Reading a nanobody interface on a phosphopantetheine-binding protein

A phenylalanine on one of the target's helices was the landmark of this site, with an aspartate beside it and a group of isoleucines nearby. The target was a phosphopantetheine-binding protein from Streptomyces, and the binder was a 125-residue nanobody.

Target sequence: MQSELDVMEKKIAALWAEALGLDSVAGDEDFFDLGGTSITAIRLLPEIAEEFGVEPSIGVIFDHPTAREMAAALAELGAEAGV

Starting nanobody: DVQLVESGGGSVQAGGSLRLSCAASGKTSSIDLMGWFRQAPGKEREGVAAGLVGSDETYYADSVKGRFTVSLDNAENTVYLQMNSLKPEDTALYYCAAIAPVITSSGRRRPLRYWGQGTQVTVSS

Modelled complex:
Amino acid sequence: MQSELDVMEKKIAALWAEALGLDSVAGDEDFFDLGGTSITAIRLLPEIAEEFGVEPSIGVIFDHPTAREMAAALAELGAEAGV
Amino acid sequence: DVQLVESGGGSVQAGGSLRLSCAASGKTSSIDLMGWFRQAPGKEREGVAAGLVGSDETYYADSVKGRFTVSLDNAENTVYLQMNSLKPEDTALYYCAAIAPVITSSGRRRPLRYWGQGTQVTVSS
């Protein structure tokens, strides 16, 4: 389970890096500290839903602004790392 | 500082409609997102709908898609929620939310979430 959360964390960090135009994002870096905005956060919701097969709350990135926190939140919704 | 005032809640029979509104006042020029959350008794608060200020982009929870429509009046700093085909499970306290960036003491730009006091929607079968 921890290794699956680590995989989910890395996938979320990659989504963040792409959205923010960064080479990489660490799992404990805060989306908004890295230059994310409410607009970029809300636009990620469909991508998160498609990637993990769950419906995230509209507020999920505001409540869980690091990839580590979001991985844990999505796992509680039944999300899995996939492949 | 931003203040949000909701109105339009009430009681309606299943299948009915209600229109909620939420007016923002104060330092509203930086608001970039407005939307609606709801909380039913014994449940966690959930996001219902949101709209981006300055665009036509809107987002909905799956449970309300096709029945609810969020819209923004940017000139009035007001967000609306048109709720059609209401069901008993839509019964909840509905909260308006707005998000605006602030500059922290470290110079970082961070979103600050503002909440209204909530307006009750009750749908009887």

Residues are numbered sequentially along each chain, not by an antibody scheme. Every structure, and every gain, loss or tie described here, was estimated by computation rather than measured. Each candidate was made from the current lead, initially the starting nanobody, and compared with it. All mutations were in the binder.

1. The first candidate changed tyrosine 59 to phenylalanine in CDR2, where the ring lay against the target's Ile42, Arg43 and Pro46. The mutation was predicted to be harmless but no help, and the lead stood. Phenylalanine kept the same partners, suggesting that the hydroxyl contributed little.

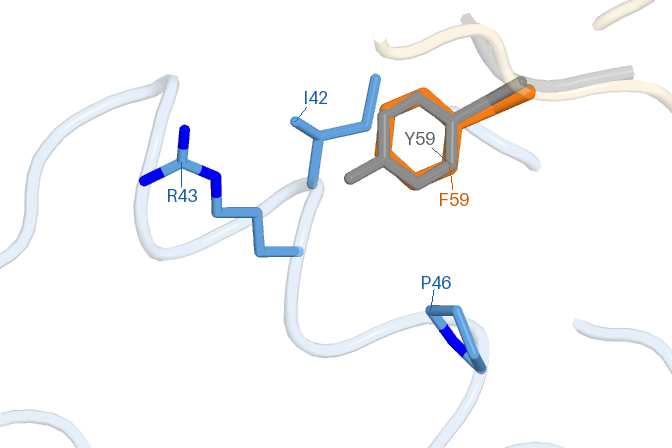
Tyrosine 59 to phenylalanine beside target Ile42, Arg43 and Pro46, with the old side chain gray, the new one orange and target residues blue. These views use one predicted model apiece and draw its polar contacts as dashes; the text counts only contacts that most of the models share.

2. Alanine 50, a CDR2 residue that only grazed target Ile58, was changed to valine. This candidate scored above the starting design and became the current lead. Val50 packed against target Ile42 and Ile58, although binder Leu52 lost touch with target Ile39. The extra methyl groups probably filled a hydrophobic gap that alanine had left open.

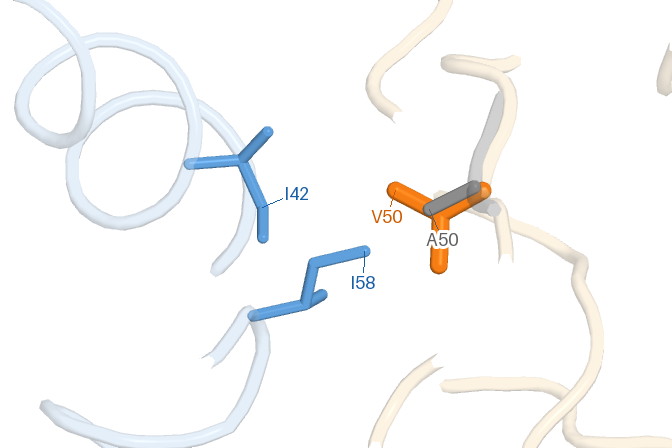
Alanine 50 to valine, with target Ile42 and Ile58.

3. Two CDR3 mutations came together: isoleucine 99 to tyrosine and proline 111 to phenylalanine. Both original residues touched the landmark, target Phe62, and the proline also met target Phe32. The pair scored far below the lead. Both new rings reached Phe62 and binder Leu52 regained target Ile39, but position 111 lost Phe32. Crowding or a changed loop shape could have been responsible.

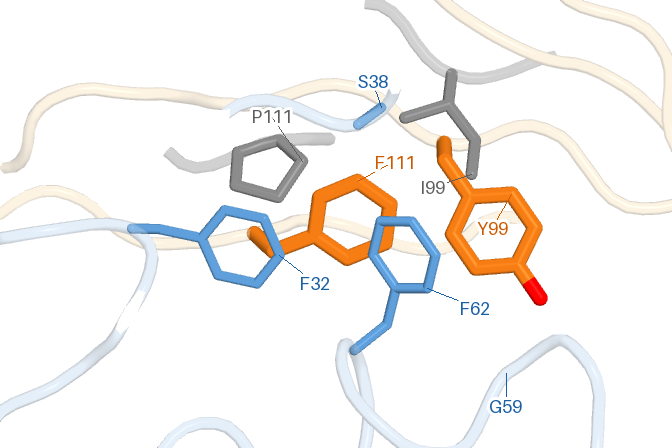
Isoleucine 99 to tyrosine and proline 111 to phenylalanine, with target Phe32, Ser38, Gly59 and Phe62.

4. Next came tyrosine 59 to arginine and proline 111 to leucine. In the current lead, the tyrosine rested on target Ile42 and Pro46, and the proline on target Phe32 and Phe62. The combination was predicted to be very harmful. It gave no reliable model of the complex, so the contacts offered no explanation.

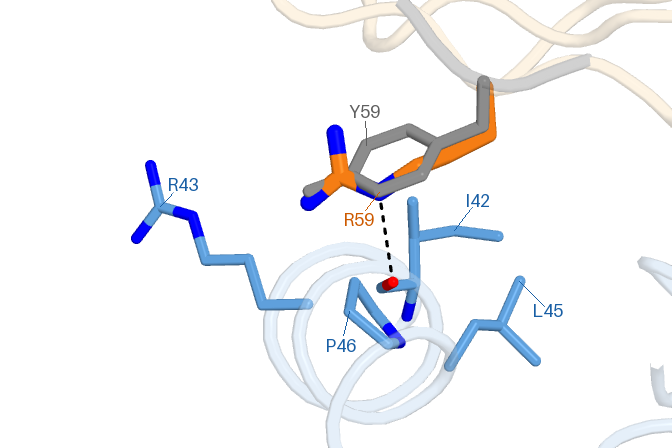
Tyrosine 59 to arginine, with target Ile42, Arg43, Leu45 and Pro46.

5. Tyrosine 59 to glutamate, on its own, replaced the ring over target Ile42 and Pro46 with an acid. The candidate scored below the lead. Glu59 still touched both residues, but a charged group was probably a poorer cover for their nonpolar surfaces. No salt bridge to nearby target Arg43 appeared in compensation.

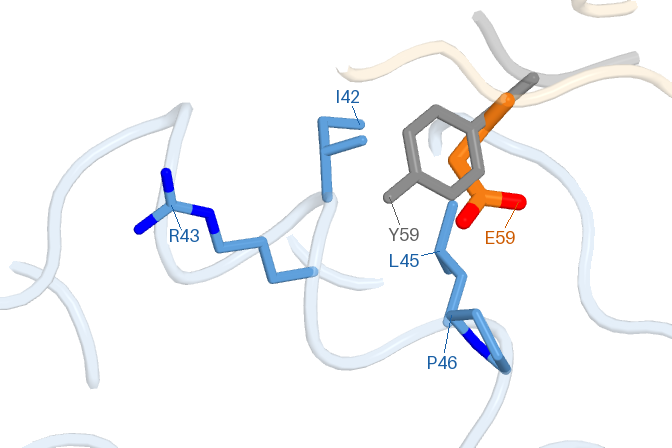
Tyrosine 59 to glutamate, with target Ile42, Arg43, Leu45 and Pro46.

6. Tyrosine 59 to glutamate was then paired with proline 111 to isoleucine, altering the contacts with target Ile42 and Pro46 and with target Phe32 and Phe62. This candidate scored far below the lead and could not be placed on the target with confidence. Glutamate alone had cost less, which implicated the loss of proline. Its ring restricts the backbone and may have held CDR3 in a suitable shape.

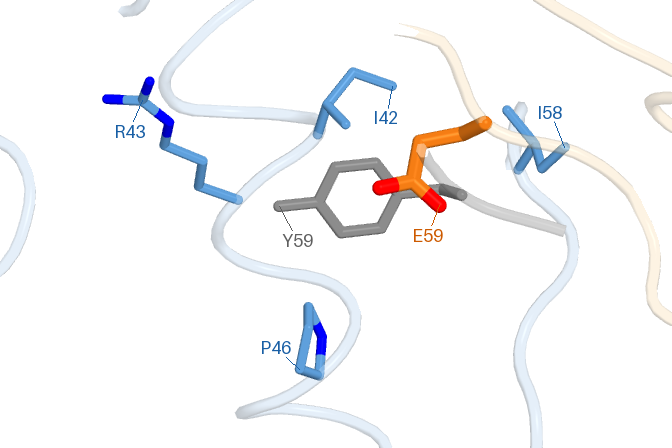
Tyrosine 59 to glutamate, with target Ile42, Arg43, Pro46 and Ile58.

7. Leucine 52 to proline changed a CDR2 residue lying on target Ile42, while proline 111 to phenylalanine changed the contact with target Phe32 and Phe62. Together they were predicted to be very harmful, and the binding arrangement was uncertain. Adding a proline to one loop or removing it from the other could each have disturbed the backbone.

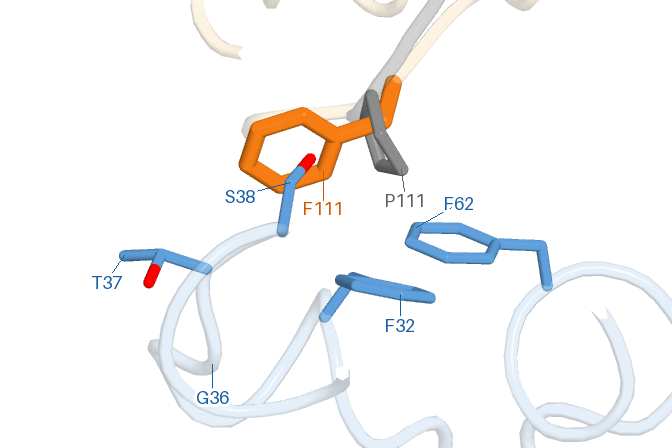
Proline 111 to phenylalanine, with target Phe32, Thr37, Ser38 and Phe62.

8. Valine 50 to glutamine put a polar side chain where valine met target Ile42 and Ile58. The result scored below the lead. Gln50 reached both isoleucines, and binder Leu33 picked up target Ser38. An amide set against hydrocarbon, however, probably gave up water without finding hydrogen-bond partners.

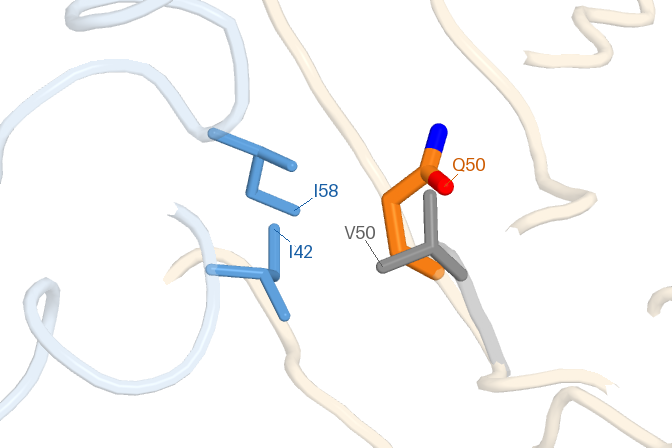
Valine 50 to glutamine, with target Ile42 and Ile58.

9. This candidate combined isoleucine 99 to glutamine with arginine 110 to lysine. The isoleucine touched target Phe62, while the arginine formed salt bridges with target Asp30 and Asp33 and leaned on target Phe32. The pair was predicted to be harmful. Gln99 stayed on Phe62, but Lys110 kept only Asp30. Binder Leu33 gained target Ser38 and Phe62, and binder Leu52 gained target Ile39, yet these apparently did not offset the lost bridge, the more polar residue at 99, or both.

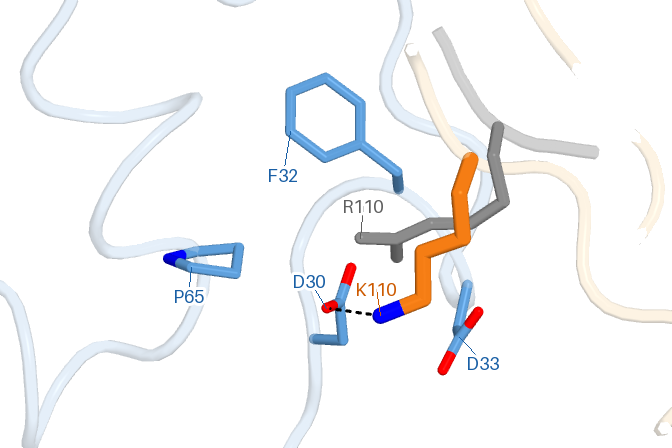
Arginine 110 to lysine, with target Asp30, Phe32 and Asp33.

10. Glutamate 57 to threonine and arginine 113 to lysine altered two charged contacts. The glutamate paired with target Arg43, and the arginine paired with target Asp63 while lying against target Phe62. The candidate scored below the lead. Thr57 hardly reached Arg43, and Lys113 held Asp63 but left Phe62. Either loss might have outweighed the new contacts that binder Leu33 and Leu52 made around target Ser38 and Ile39.

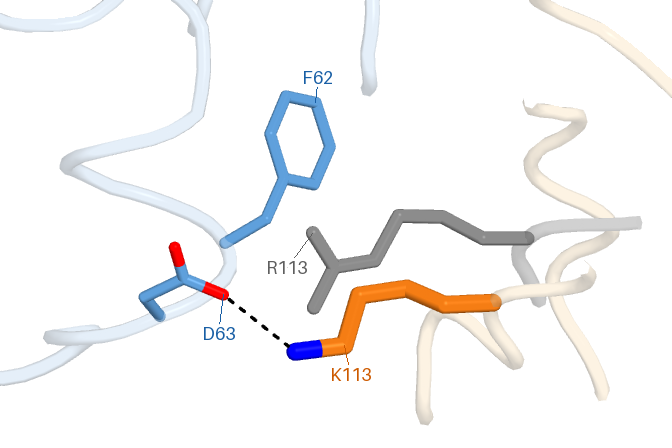
Arginine 113 to lysine, with target Phe62 and Asp63.

11. Aspartate 32 to glutamate in CDR1 was joined by isoleucine 99 to phenylalanine. The aspartate hydrogen-bonded to target Ser38 and touched target Ile39, and the isoleucine met target Phe62. Predicted to be helpful, both mutations were carried forward. The old contacts survived, and binder Glu32, Phe99 and Leu33 all now packed against Ser38. The larger side chains may have closed space around that serine, though their separate contributions were unknown.

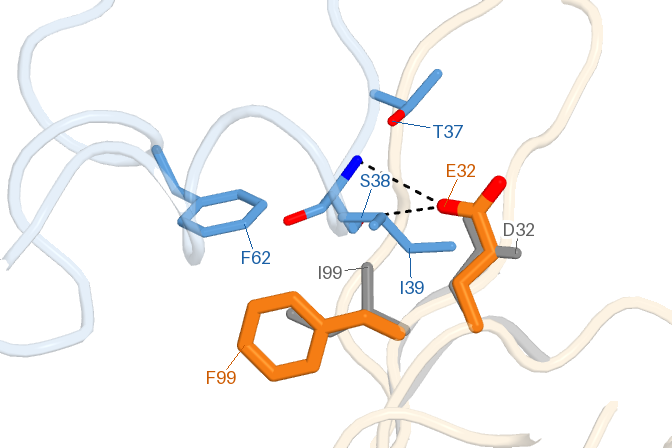
Aspartate 32 to glutamate and isoleucine 99 to phenylalanine, with target Thr37, Ser38, Ile39 and Phe62.

12. Phenylalanine 99 to isoleucine reversed the change next to target Ser38 and Phe62, and arginine 113 to leucine replaced the residue touching target Phe62 and Asp63. The candidate scored below the new lead. Both replacements still met Phe62, but Ser38 was lost at 99 and the Asp63 salt bridge at 113. Nonpolar contact with Phe62 alone seemed insufficient.

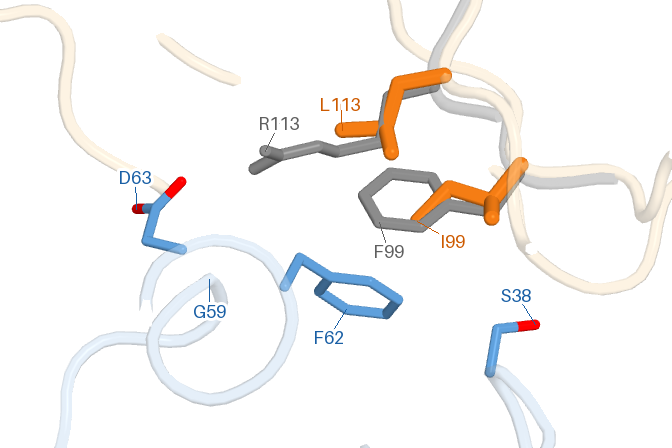
Phenylalanine 99 to isoleucine and arginine 113 to leucine, with target Ser38, Gly59, Phe62 and Asp63.

13. Leucine 33 to valine shortened a CDR1 residue touching target Ser38 and Ile42. It came with leucine 112 to arginine, at a CDR3 position with no stable target contact. This candidate scored above the lead and replaced it. Val33 kept only Ser38, Arg112 made no lasting contact, and binder Glu32 lost its hydrogen bond and packing with Ser38. The contacts did not explain the gain, although added positive charge might have suited this acidic target.

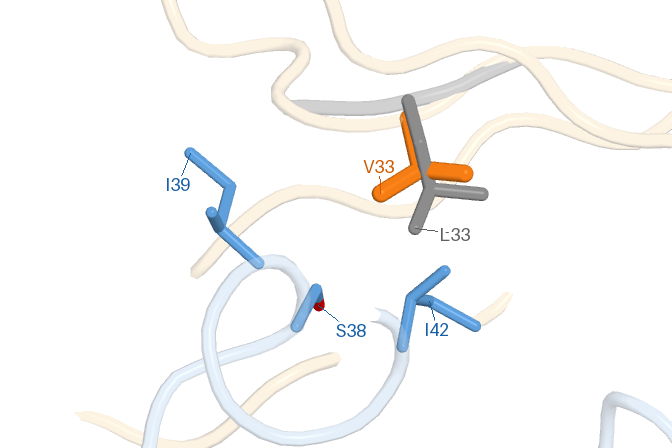
Leucine 33 to valine, with target Ser38, Ile39 and Ile42.

14. The next mutations were tyrosine 59 to tryptophan and proline 111 to isoleucine. The tyrosine covered target Ile42, Arg43 and Pro46, and the proline met target Phe32 and Phe62. The pair was predicted to be very harmful. Trp59 kept Ile42 but shifted to target Leu45 and Ile58, and binder Leu52 lost Arg43. Ile111 kept both phenylalanines and added target Ser38, which binder Glu32 also regained. The shifted ring or a less constrained CDR3 may have outweighed the added contacts.

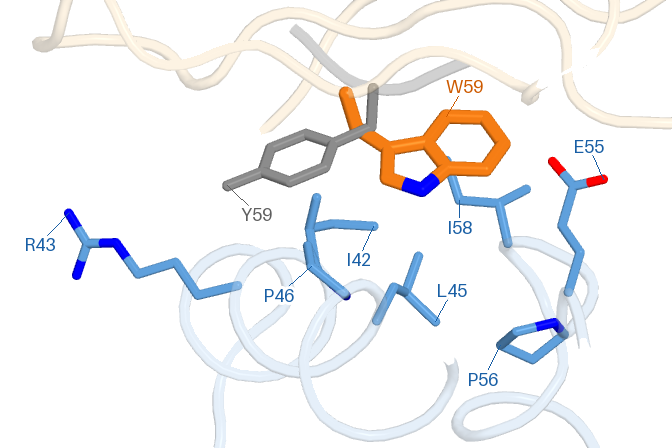
Tyrosine 59 to tryptophan, with target Ile42, Arg43, Leu45, Pro46 and Ile58.

15. Valine 33 to tyrosine and proline 111 to phenylalanine introduced aromatic rings at positions touching target Ser38 and target Phe32 and Phe62, respectively. The candidate scored far below the lead, with no dependable docked structure. Since every earlier replacement of Pro111 had accompanied a large drop, Tyr33 could not be judged separately.

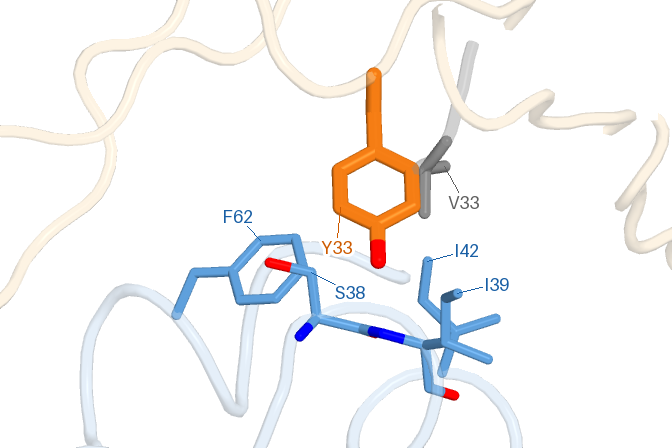
Valine 33 to tyrosine, with target Ser38, Ile39, Ile42 and Phe62.

16. Tyrosine 59 to lysine was combined with phenylalanine 99 to tyrosine. The original rings lay on target Ile42, Arg43 and Pro46 and on target Ser38 and Phe62, respectively. These mutations were predicted to be harmful. Tyr99 kept its partners and binder Glu32 recovered its hydrogen bond to Ser38, but Lys59 retained only Ile42. Reduced packing and a positive charge near Arg43 were plausible causes, though the new hydroxyl at 99 may also have mattered.

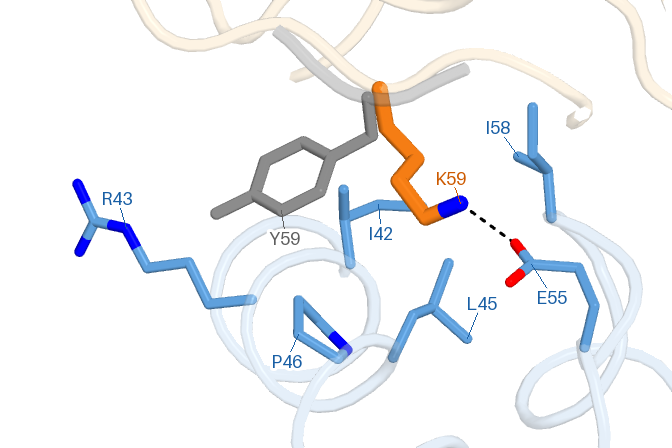
Tyrosine 59 to lysine, with target Ile42, Arg43, Leu45 and Pro46.

17. Arginine 110 to isoleucine removed the charge that bridged target Asp30 and Asp33. The candidate scored below the lead. Ile110 found no steady partner, while binder Glu32 regained packing on target Ser38. As a single mutation, it gave direct support to the inference that this acidic patch favored a positive side chain.

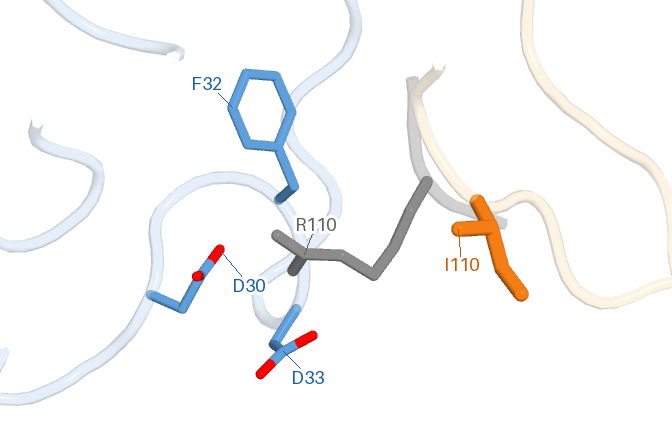
Arginine 110 to isoleucine, with target Asp30, Phe32 and Asp33.

18. Valine 50 to alanine and phenylalanine 99 to leucine shrank the residues packed against target Ile42 and Ile58 and against target Ser38 and Phe62, respectively. The pair scored far below the lead. Leu99 kept its partners, but Ala50 lost Ile42 and only brushed Ile58. Reopening that gap probably contributed, in keeping with candidate 2, and the loss of the ring at 99 may have added to the cost.

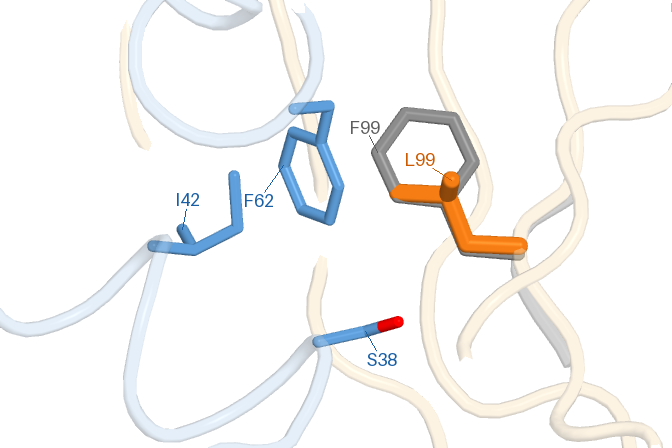
Phenylalanine 99 to leucine, with target Ser38, Ile42 and Phe62.

Candidate 13 was the best overall. It carried Glu32, Val33, Val50, Phe99 and Arg112, and scored far above the starting nanobody. Its interface was predicted with confidence, and in the final model Glu32 hydrogen-bonded to the backbone of target Ser38, a contact that was not seen consistently.

Final nanobody: DVQLVESGGGSVQAGGSLRLSCAASGKTSSIEVMGWFRQAPGKEREGVAVGLVGSDETYYADSVKGRFTVSLDNAENTVYLQMNSLKPEDTALYYCAAFAPVITSSGRRRPRRYWGQGTQVTVSS

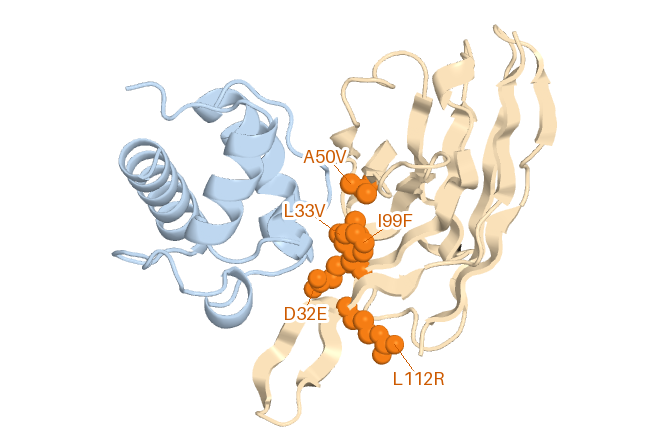
The final complex, with the target pale blue, the binder pale orange and the side chains that differ from the start as orange spheres.

The predictions favored a hydrophobic center with matched charges around it. Target Ile42 and Ile58 were best served by valine at binder position 50, and target Ile42, Arg43 and Pro46 by tyrosine or phenylalanine at 59. Target Phe32 and Phe62 favored proline at 111. Phenylalanine at 99, against target Ser38 and Phe62, belonged to the best designs along with Glu32, Val33 and Arg112, but none of these was tested alone.

At the edges, the predictions favored arginine at binder position 110 for target Asp30 and Asp33. On evidence from paired mutations, they also favored arginine at 113 for target Phe62 and Asp63, and glutamate at 57 for target Arg43. They argued against a tiny or polar residue at 50, a charge at 59, the loss of these salt bridges and, most consistently, the replacement of Pro111.